Designing an antibody Fv against a DjlA N-terminal domain-containing protein

The target is a co-chaperone DjlA N-terminal domain-containing protein from Gammaproteobacteria.

Target sequence: MRLEMLDKHLAEKIKVVSEEKRRSAVRVACELAVQICPVDLHVVDESLRQLLSGYKLSIEQVSKLERLAAQLDEEYFNLHDSQNEERELNPQALHLFSQARAVSALAFAGRDDSIESATEAIYEAASAIDDGQVLNAVFSVLSEI

Starting Fv, with VH and VL each numbered sequentially: VH: QVQLVQSGAEVKKPGSSVKVSCKASGYTFTRQFTHWVRQAPGQGLEWMGWINPKSGDTQYNEKFKGRVTITADKSTSTAYMELSSLRSEDTAVYYCARDDYFGFYWGQGTTVTVSS VL: DIQMTQSPSSLSASVGDRVTITCKASQNIGNYVAWYQQKPGKAPKSLISSYGRLASGVPSRFSGSGSGTDFTLTISSLQPEDFATYFCQQLWSADTTFGQGTKVEIK

Predicted starting complex, target first:
Amino acid sequence: MRLEMLDKHLAEKIKVVSEEKRRSAVRVACELAVQICPVDLHVVDESLRQLLSGYKLSIEQVSKLERLAAQLDEEYFNLHDSQNEERELNPQALHLFSQARAVSALAFAGRDDSIESATEAIYEAASAIDDGQVLNAVFSVLSEI
Amino acid sequence: QVQLVQSGAEVKKPGSSVKVSCKASGYTFTRQFTHWVRQAPGQGLEWMGWINPKSGDTQYNEKFKGRVTITADKSTSTAYMELSSLRSEDTAVYYCARDDYFGFYWGQGTTVTVSS
Amino acid sequence: DIQMTQSPSSLSASVGDRVTITCKASQNIGNYVAWYQQKPGKAPKSLISSYGRLASGVPSRFSGSGSGTDFTLTISSLQPEDFATYFCQQLWSADTTFGQGTKVEIK
């Protein structure tokens, strides 16, 4: 699982905690990612609201989030790999990448309650924000009694 | 333009070490993991390890335990792989690769030949 | 440790043929498969990234499909420049692994 690349301790802990703690960790990760990397679309706001309220996302909602993440990634690649051969970092491309990670985190979180989906949701959310906030918040949730 | 430019070919004696460099440009070096992969003549691709250039965290293939060290210099956007206690079976092309989150993009490779 | 088993190990085909190469993961890896083309004396070149995404500049005759454990690289109409070795890679785990390769020879 890719989460080991970000934090091995966290990756091992997420496997062994209760299902409810795992869900709480996923929710805090997704909330942070979407708050910091907002996407001004109803499906994103509604999906986050549902997850935070404990509702499952429909297969249709998850598919919409997956398509949106793919669209954001396509825009990222178009800017990053354009014929202009970008010579410097493109802040718009980095922003698109971060938004795609936040939306992808929601999609994984809404897919099911498996350990695999949880670790991928946290990995995507943590990849949206390049400062460790997500991992710190997740670790705090997993450490609560 | 995104590029990974590796140091030149090396000829080494058994028991020595080699340090290969990989200069990155055209992307945010600290946001993407750098991997090292080798390919012995006529053989497939063998993953050696990765580094997170931001934190300095690494993970190595157990096959190379104790012989490989991967480092990164954020100020020069350069990754390094050092392989010690070289043997003839370490003769290979050594690649660095950036992990752009979706797959690998490769440097040109560095041929290391280990012979007496 | 996730094994990637490629099949076949080699094949010969004519220009214009449809070629399929399969890769089977030892466990469910979702959509985290990449494919590379390598010509003799050259570094591997990205063809297909995770989720079956075609890499920039790669001809549309290349496509990747599959999820879970069974993945396929397809070349819809083989061209002379497609003579190469092809590798799959799993990107699911931190200790990424490669298939053993498939050599495609143009008849």

All structures and binding outcomes here are computed predictions, not measurements.

Round 1. The substitution is VL R53->H in CDR-L2, where the arginine rests against target helix residues E74 and F77. The predicted outcome is a gain in binding, and this variant becomes the working design. Histidine keeps both contacts and adds a hydrogen bond to target E74, while VH R98 and D100 pick up hydrogen bonds to target S82. A compact polar ring may fit this acidic and aromatic patch better than a long, flexible side chain.

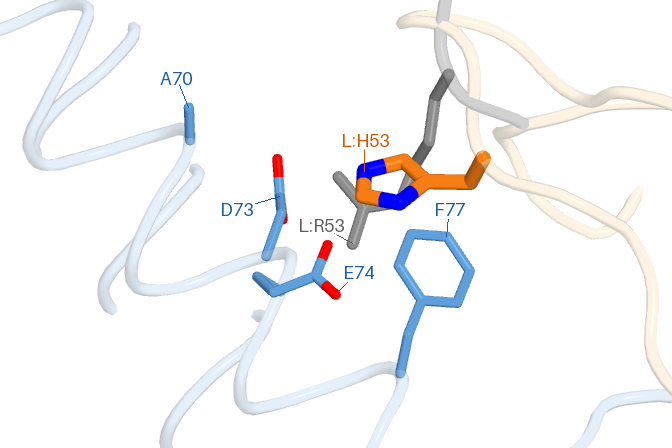
VL R53->H beside target D73, E74 and F77, with the old side chain gray, the new one orange and target residues blue. Only one of the repeated predictions is pictured each time, with dashes for its possible hydrogen bonds; only those that persist from model to model count as bonds in the text.

Round 2. VL H53->R reverses that substitution beside target E74 and F77, and VL W92->L replaces a CDR-L3 tryptophan lying against target E120. The pair is predicted to render the binder far less potent and is dropped. R53 forms a salt bridge with target D73 but lacks the bond to E74, and L92 only grazes target M1 and R2. The loss exceeds the earlier gain, suggesting that removing the aromatic ring at 92 adds to the cost.

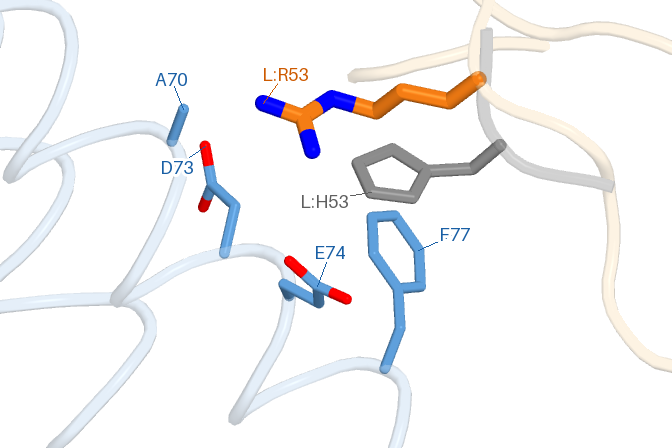
VL H53->R beside target D73, E74 and F77.

Round 3. Two substitutions alter charge: VH D57->K in CDR-H2, where aspartate brushes target L6, and VL S56->E in CDR-L2, where serine hydrogen-bonds to target D81. Where both are made, computed affinity is roughly preserved, and the working design stays. Neither new side chain holds a steady contact, and the binder shifts, bringing VH R98 into a salt bridge with target E88. Contacts gained may offset those lost.

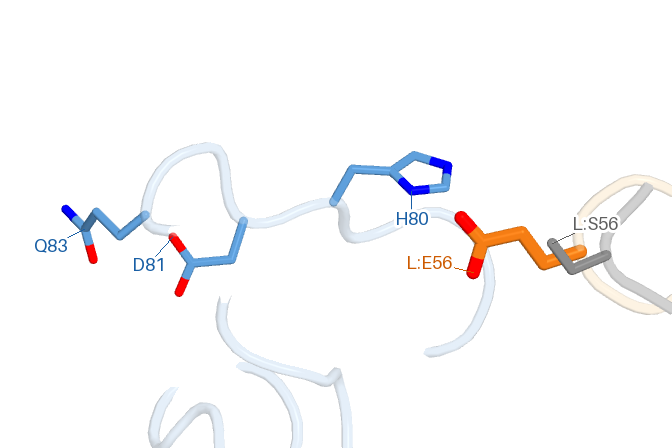
VL S56->E near target H80, D81 and Q83.

Round 4. VH Y101->M changes a CDR-H3 tyrosine that nestles against target F97, R101 and Y123 and hydrogen-bonds to target R2, R101 and E124. Per the model, this probably lowers affinity, so tyrosine stays. Methionine retains the packing and reaches target S127 but makes none of those hydrogen bonds. Hydrophobic bulk alone seems insufficient in a site lined partly by charged residues.

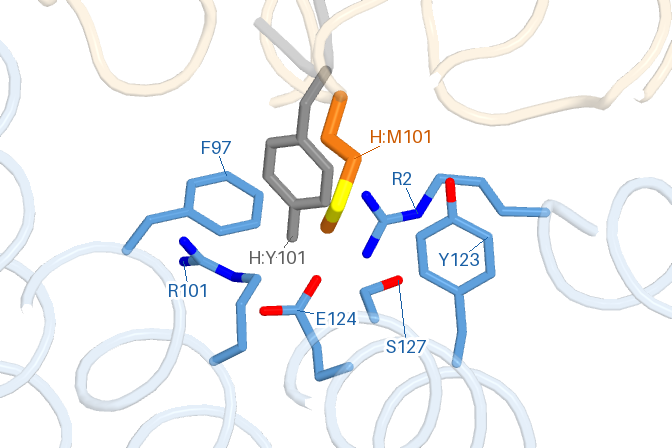
VH Y101->M among target F97, R101, Y123, E124 and S127.

Round 5. VH D99->S changes a CDR-H3 residue in slight contact with target M5, and VL Y32->W changes a CDR-L1 tyrosine hydrogen-bonded to target R2 and E120. Applied together, they are predicted to be detrimental to binding and are not kept. S99 has no stable contact, while W32 still leans on target R2 but makes neither hydrogen bond. The missing tyrosine hydroxyl is a plausible cause, though neither substitution is tested alone.

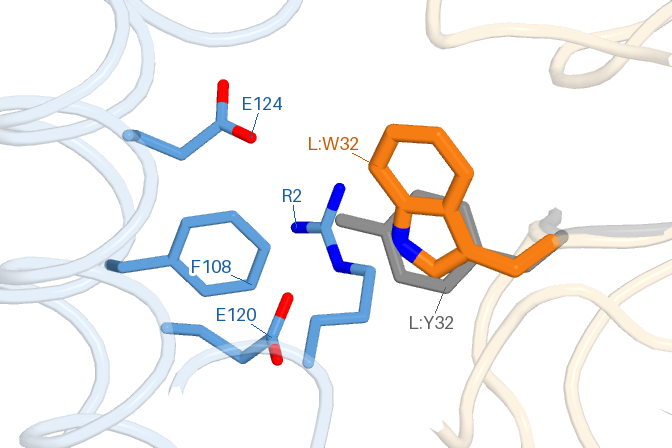
VL Y32->W near target R2, F108, E120 and E124.

Round 6. VH N52->I replaces a CDR-H2 residue that skims target M5, and VL S56->R replaces the serine bonded to target D81. The modelled outcome is a large loss of binding, and both are discarded. I52 still only skims target M5, and R56 trades the hydrogen bond for glancing contacts with target F77, N78 and S82. That bond also disappears in round 3 without a net penalty, so its loss alone is an unlikely explanation.

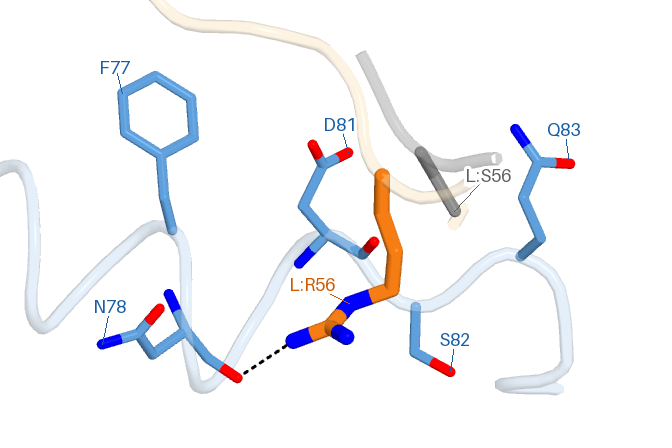
VL S56->R near target F77, N78, D81 and S82.

Round 7. VL W92->Y exchanges the ring lying against target E120 for a smaller one with a hydroxyl. In the prediction, this leaves the binder about as potent as before, and the working design keeps tryptophan. Tyrosine hydrogen-bonds to target E116, while VH loses contacts with target S82 and gains others with E88. The new polar contact may make up for the lost packing.

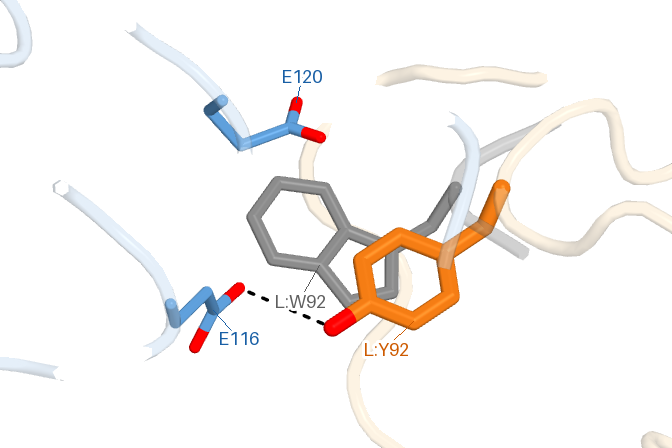
VL W92->Y beside target E116 and E120.

Round 8. VH T30->N alters a CDR-H1 residue with no lasting target contact. With this substitution, expected affinity holds about level, and it is not adopted. Asparagine just reaches target D130. The pose shifts, bringing VH F29 against target L89 and L94 while VH K54 loses its hydrogen bond to the target D130 backbone. Position 30 seems too peripheral for this exchange to matter much.

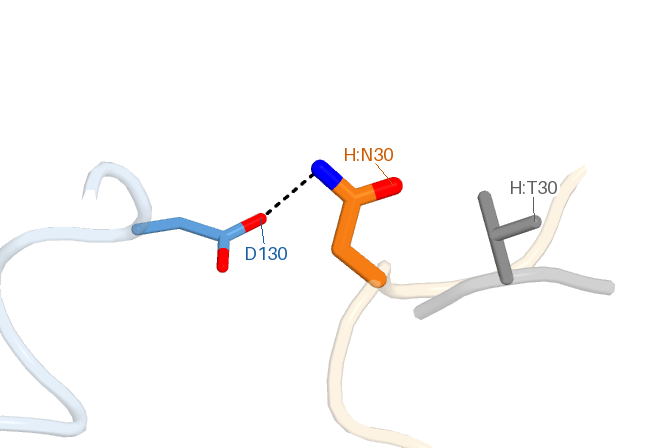
VH T30->N near target D130.

Round 9. VH R98->T replaces a CDR-H3 arginine bonded to the backbone of target S82, and VL W92->Y again replaces the tryptophan on target E120. Per the model, the pair probably weakens binding, and it is set aside. Y92 bonds to target E116, but T98 makes no steady contact, and VL H53 loses its bond to target E74. Since Y92 alone is neutral, the loss points to T98, which lacks arginine's reach and charge.

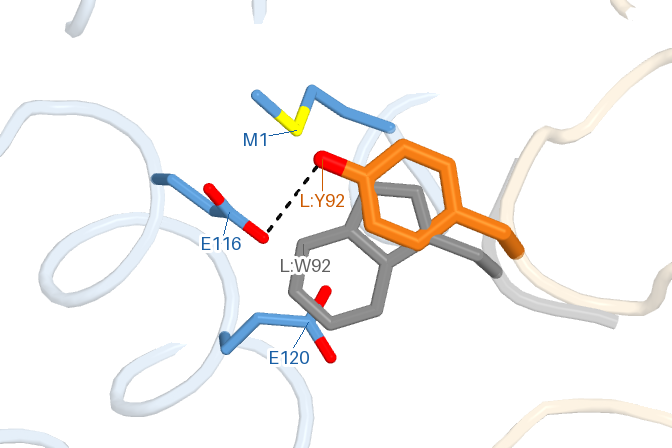
VL W92->Y near target M1, E116 and E120.

Round 10. VH F102->P replaces a CDR-H3 ring seated against target D73, Y76, F77 and F97, and VL Y32->R replaces the tyrosine bonded to target R2 and E120. Together they are predicted to make the binder much less potent, and neither is kept. The model finds no reliable binding pose, so new contacts cannot be read. Proline may bend the loop while leaving an aromatic patch uncovered, and arginine may repel target R2.

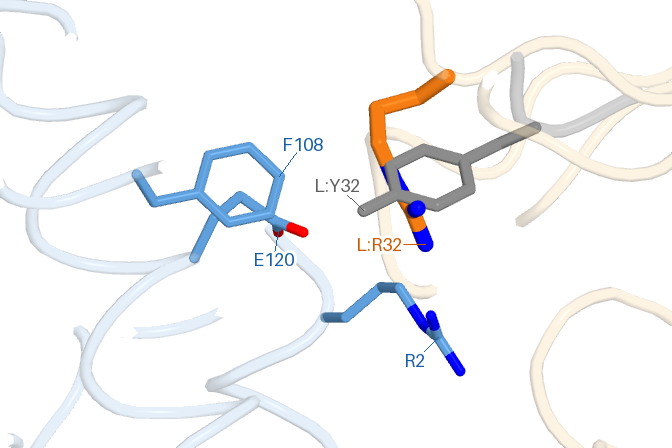
VL Y32->R with target R2, F108 and E120.

Round 11. VH Y101->H changes the tyrosine that sits against target F97, R101 and Y123 and bonds to target R2, R101 and E124. It comes with VL W92->Y, beside target E120. The computed outcome is a gain in binding, and both join VL H53 in the working design. Histidine keeps the packing and the bonds to target R101 and E124, while Y92 makes only light contacts. VH W50 now meets target K8, and VH N52 bonds to the target M5 backbone. Given round 7, histidine probably supplies the gain: it is smaller than tyrosine yet, unlike methionine, remains a hydrogen-bonding ring.

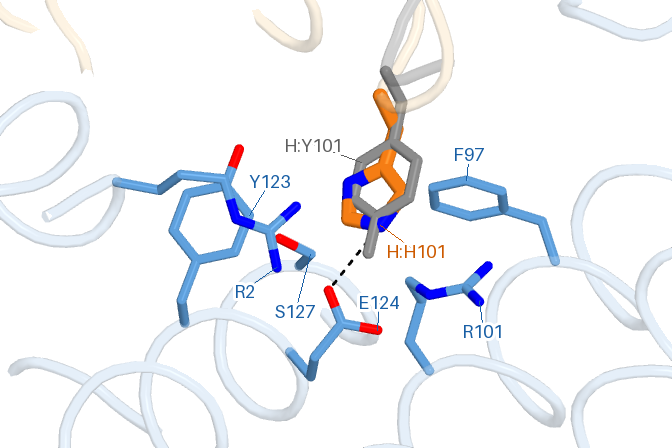
VH Y101->H among target R2, F97, R101, Y123 and E124.

Round 12. VH F33->Y adds a hydroxyl to a CDR-H1 ring touching target M5 and L6, and VH N52->Q lengthens the side chain bonded to the target M5 backbone. The pair renders the binder less potent in the model and is rejected. Y33 takes over the backbone bond, Q52 loses steady contact, and the salt bridge between VH K54 and target D130 disappears. Two larger side chains may crowd this spot.

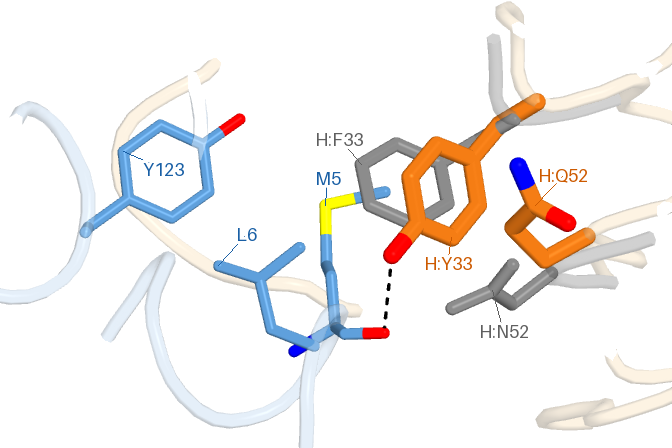
VH F33->Y and VH N52->Q near target M5, L6 and Y123.

Round 13. VH F33->I replaces the same ring on target M5 and L6, and VL A94->S changes a CDR-L3 alanine resting on target E4 and M5. Where both are made, predicted affinity climbs, and both enter the working design. Each new residue still contacts target M5, and serine adds a hydrogen bond to target E4. The gain could come from that bond, from the smaller hydrophobic group at VH 33, or from both.

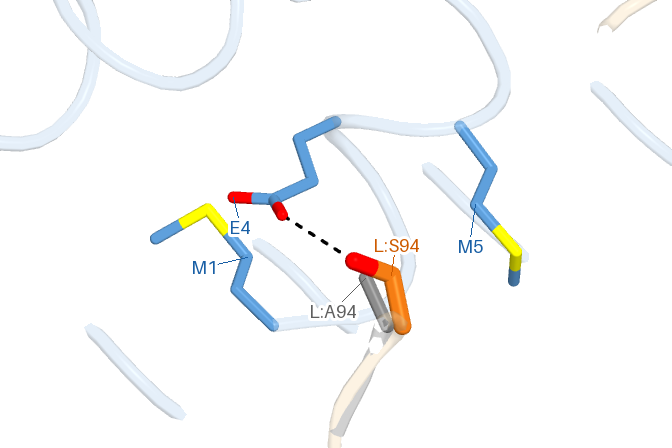
VL A94->S beside target M1, E4 and M5.

Round 14. VH D99->P changes the aspartate that grazes target M5, and VL S94->R changes the serine that touches target M5 and bonds to E4. Per the model, affinity probably falls sharply, so the working design stands. No dependable pose emerges to explain why. Proline could distort CDR-H3, and arginine could be too bulky for a site that accepts alanine and serine.

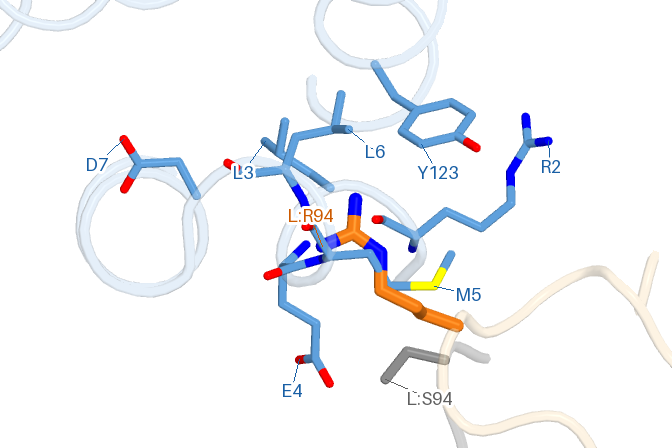
VL S94->R laid onto the earlier design's pose, near target E4, M5 and their neighbours.

The best design is that of round 13, with VH F33->I and Y101->H and VL R53->H, W92->Y and A94->S. It is predicted to bind far better than the starting Fv, through a confidently modelled interface.

Final sequence: VH: QVQLVQSGAEVKKPGSSVKVSCKASGYTFTRQITHWVRQAPGQGLEWMGWINPKSGDTQYNEKFKGRVTITADKSTSTAYMELSSLRSEDTAVYYCARDDHFGFYWGQGTTVTVSS VL: DIQMTQSPSSLSASVGDRVTITCKASQNIGNYVAWYQQKPGKAPKSLISSYGHLASGVPSRFSGSGSGTDFTLTISSLQPEDFATYFCQQLYSSDTTFGQGTKVEIK

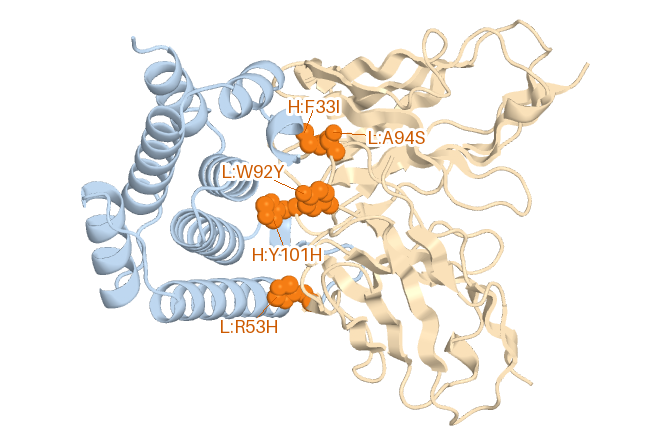
The final complex, with the target pale blue, the binder pale orange and side chains that differ from the start as orange spheres.

The predictions favor two rings in CDR-H3: a compact, hydrogen-bonding histidine at VH 101 against target F97, R101, Y123 and E124, and phenylalanine at VH 102 against target Y76, F77 and F97. Around target M5 they favor modest side chains, with hydrophobic VH I33 alongside polar VH N52 and VL S94.

The target's acidic residues are best met in these models by hydrogen-bond donors. VL H53 pairs with target E74, VL Y32 with target E120 as well as R2, and VL Y92 with target E116, although tryptophan at 92 does about as well. VH R31 and R98 supply salt bridges to target D130 and E88, respectively.

The predictions disfavor methionine at VH 101 and, apparently, threonine at VH 98. On the weaker evidence of paired substitutions, they also argue against proline at VH 99 or 102, replacing VL Y32 or VH N52, leucine at VL 92, and arginine at VL 56 or 94.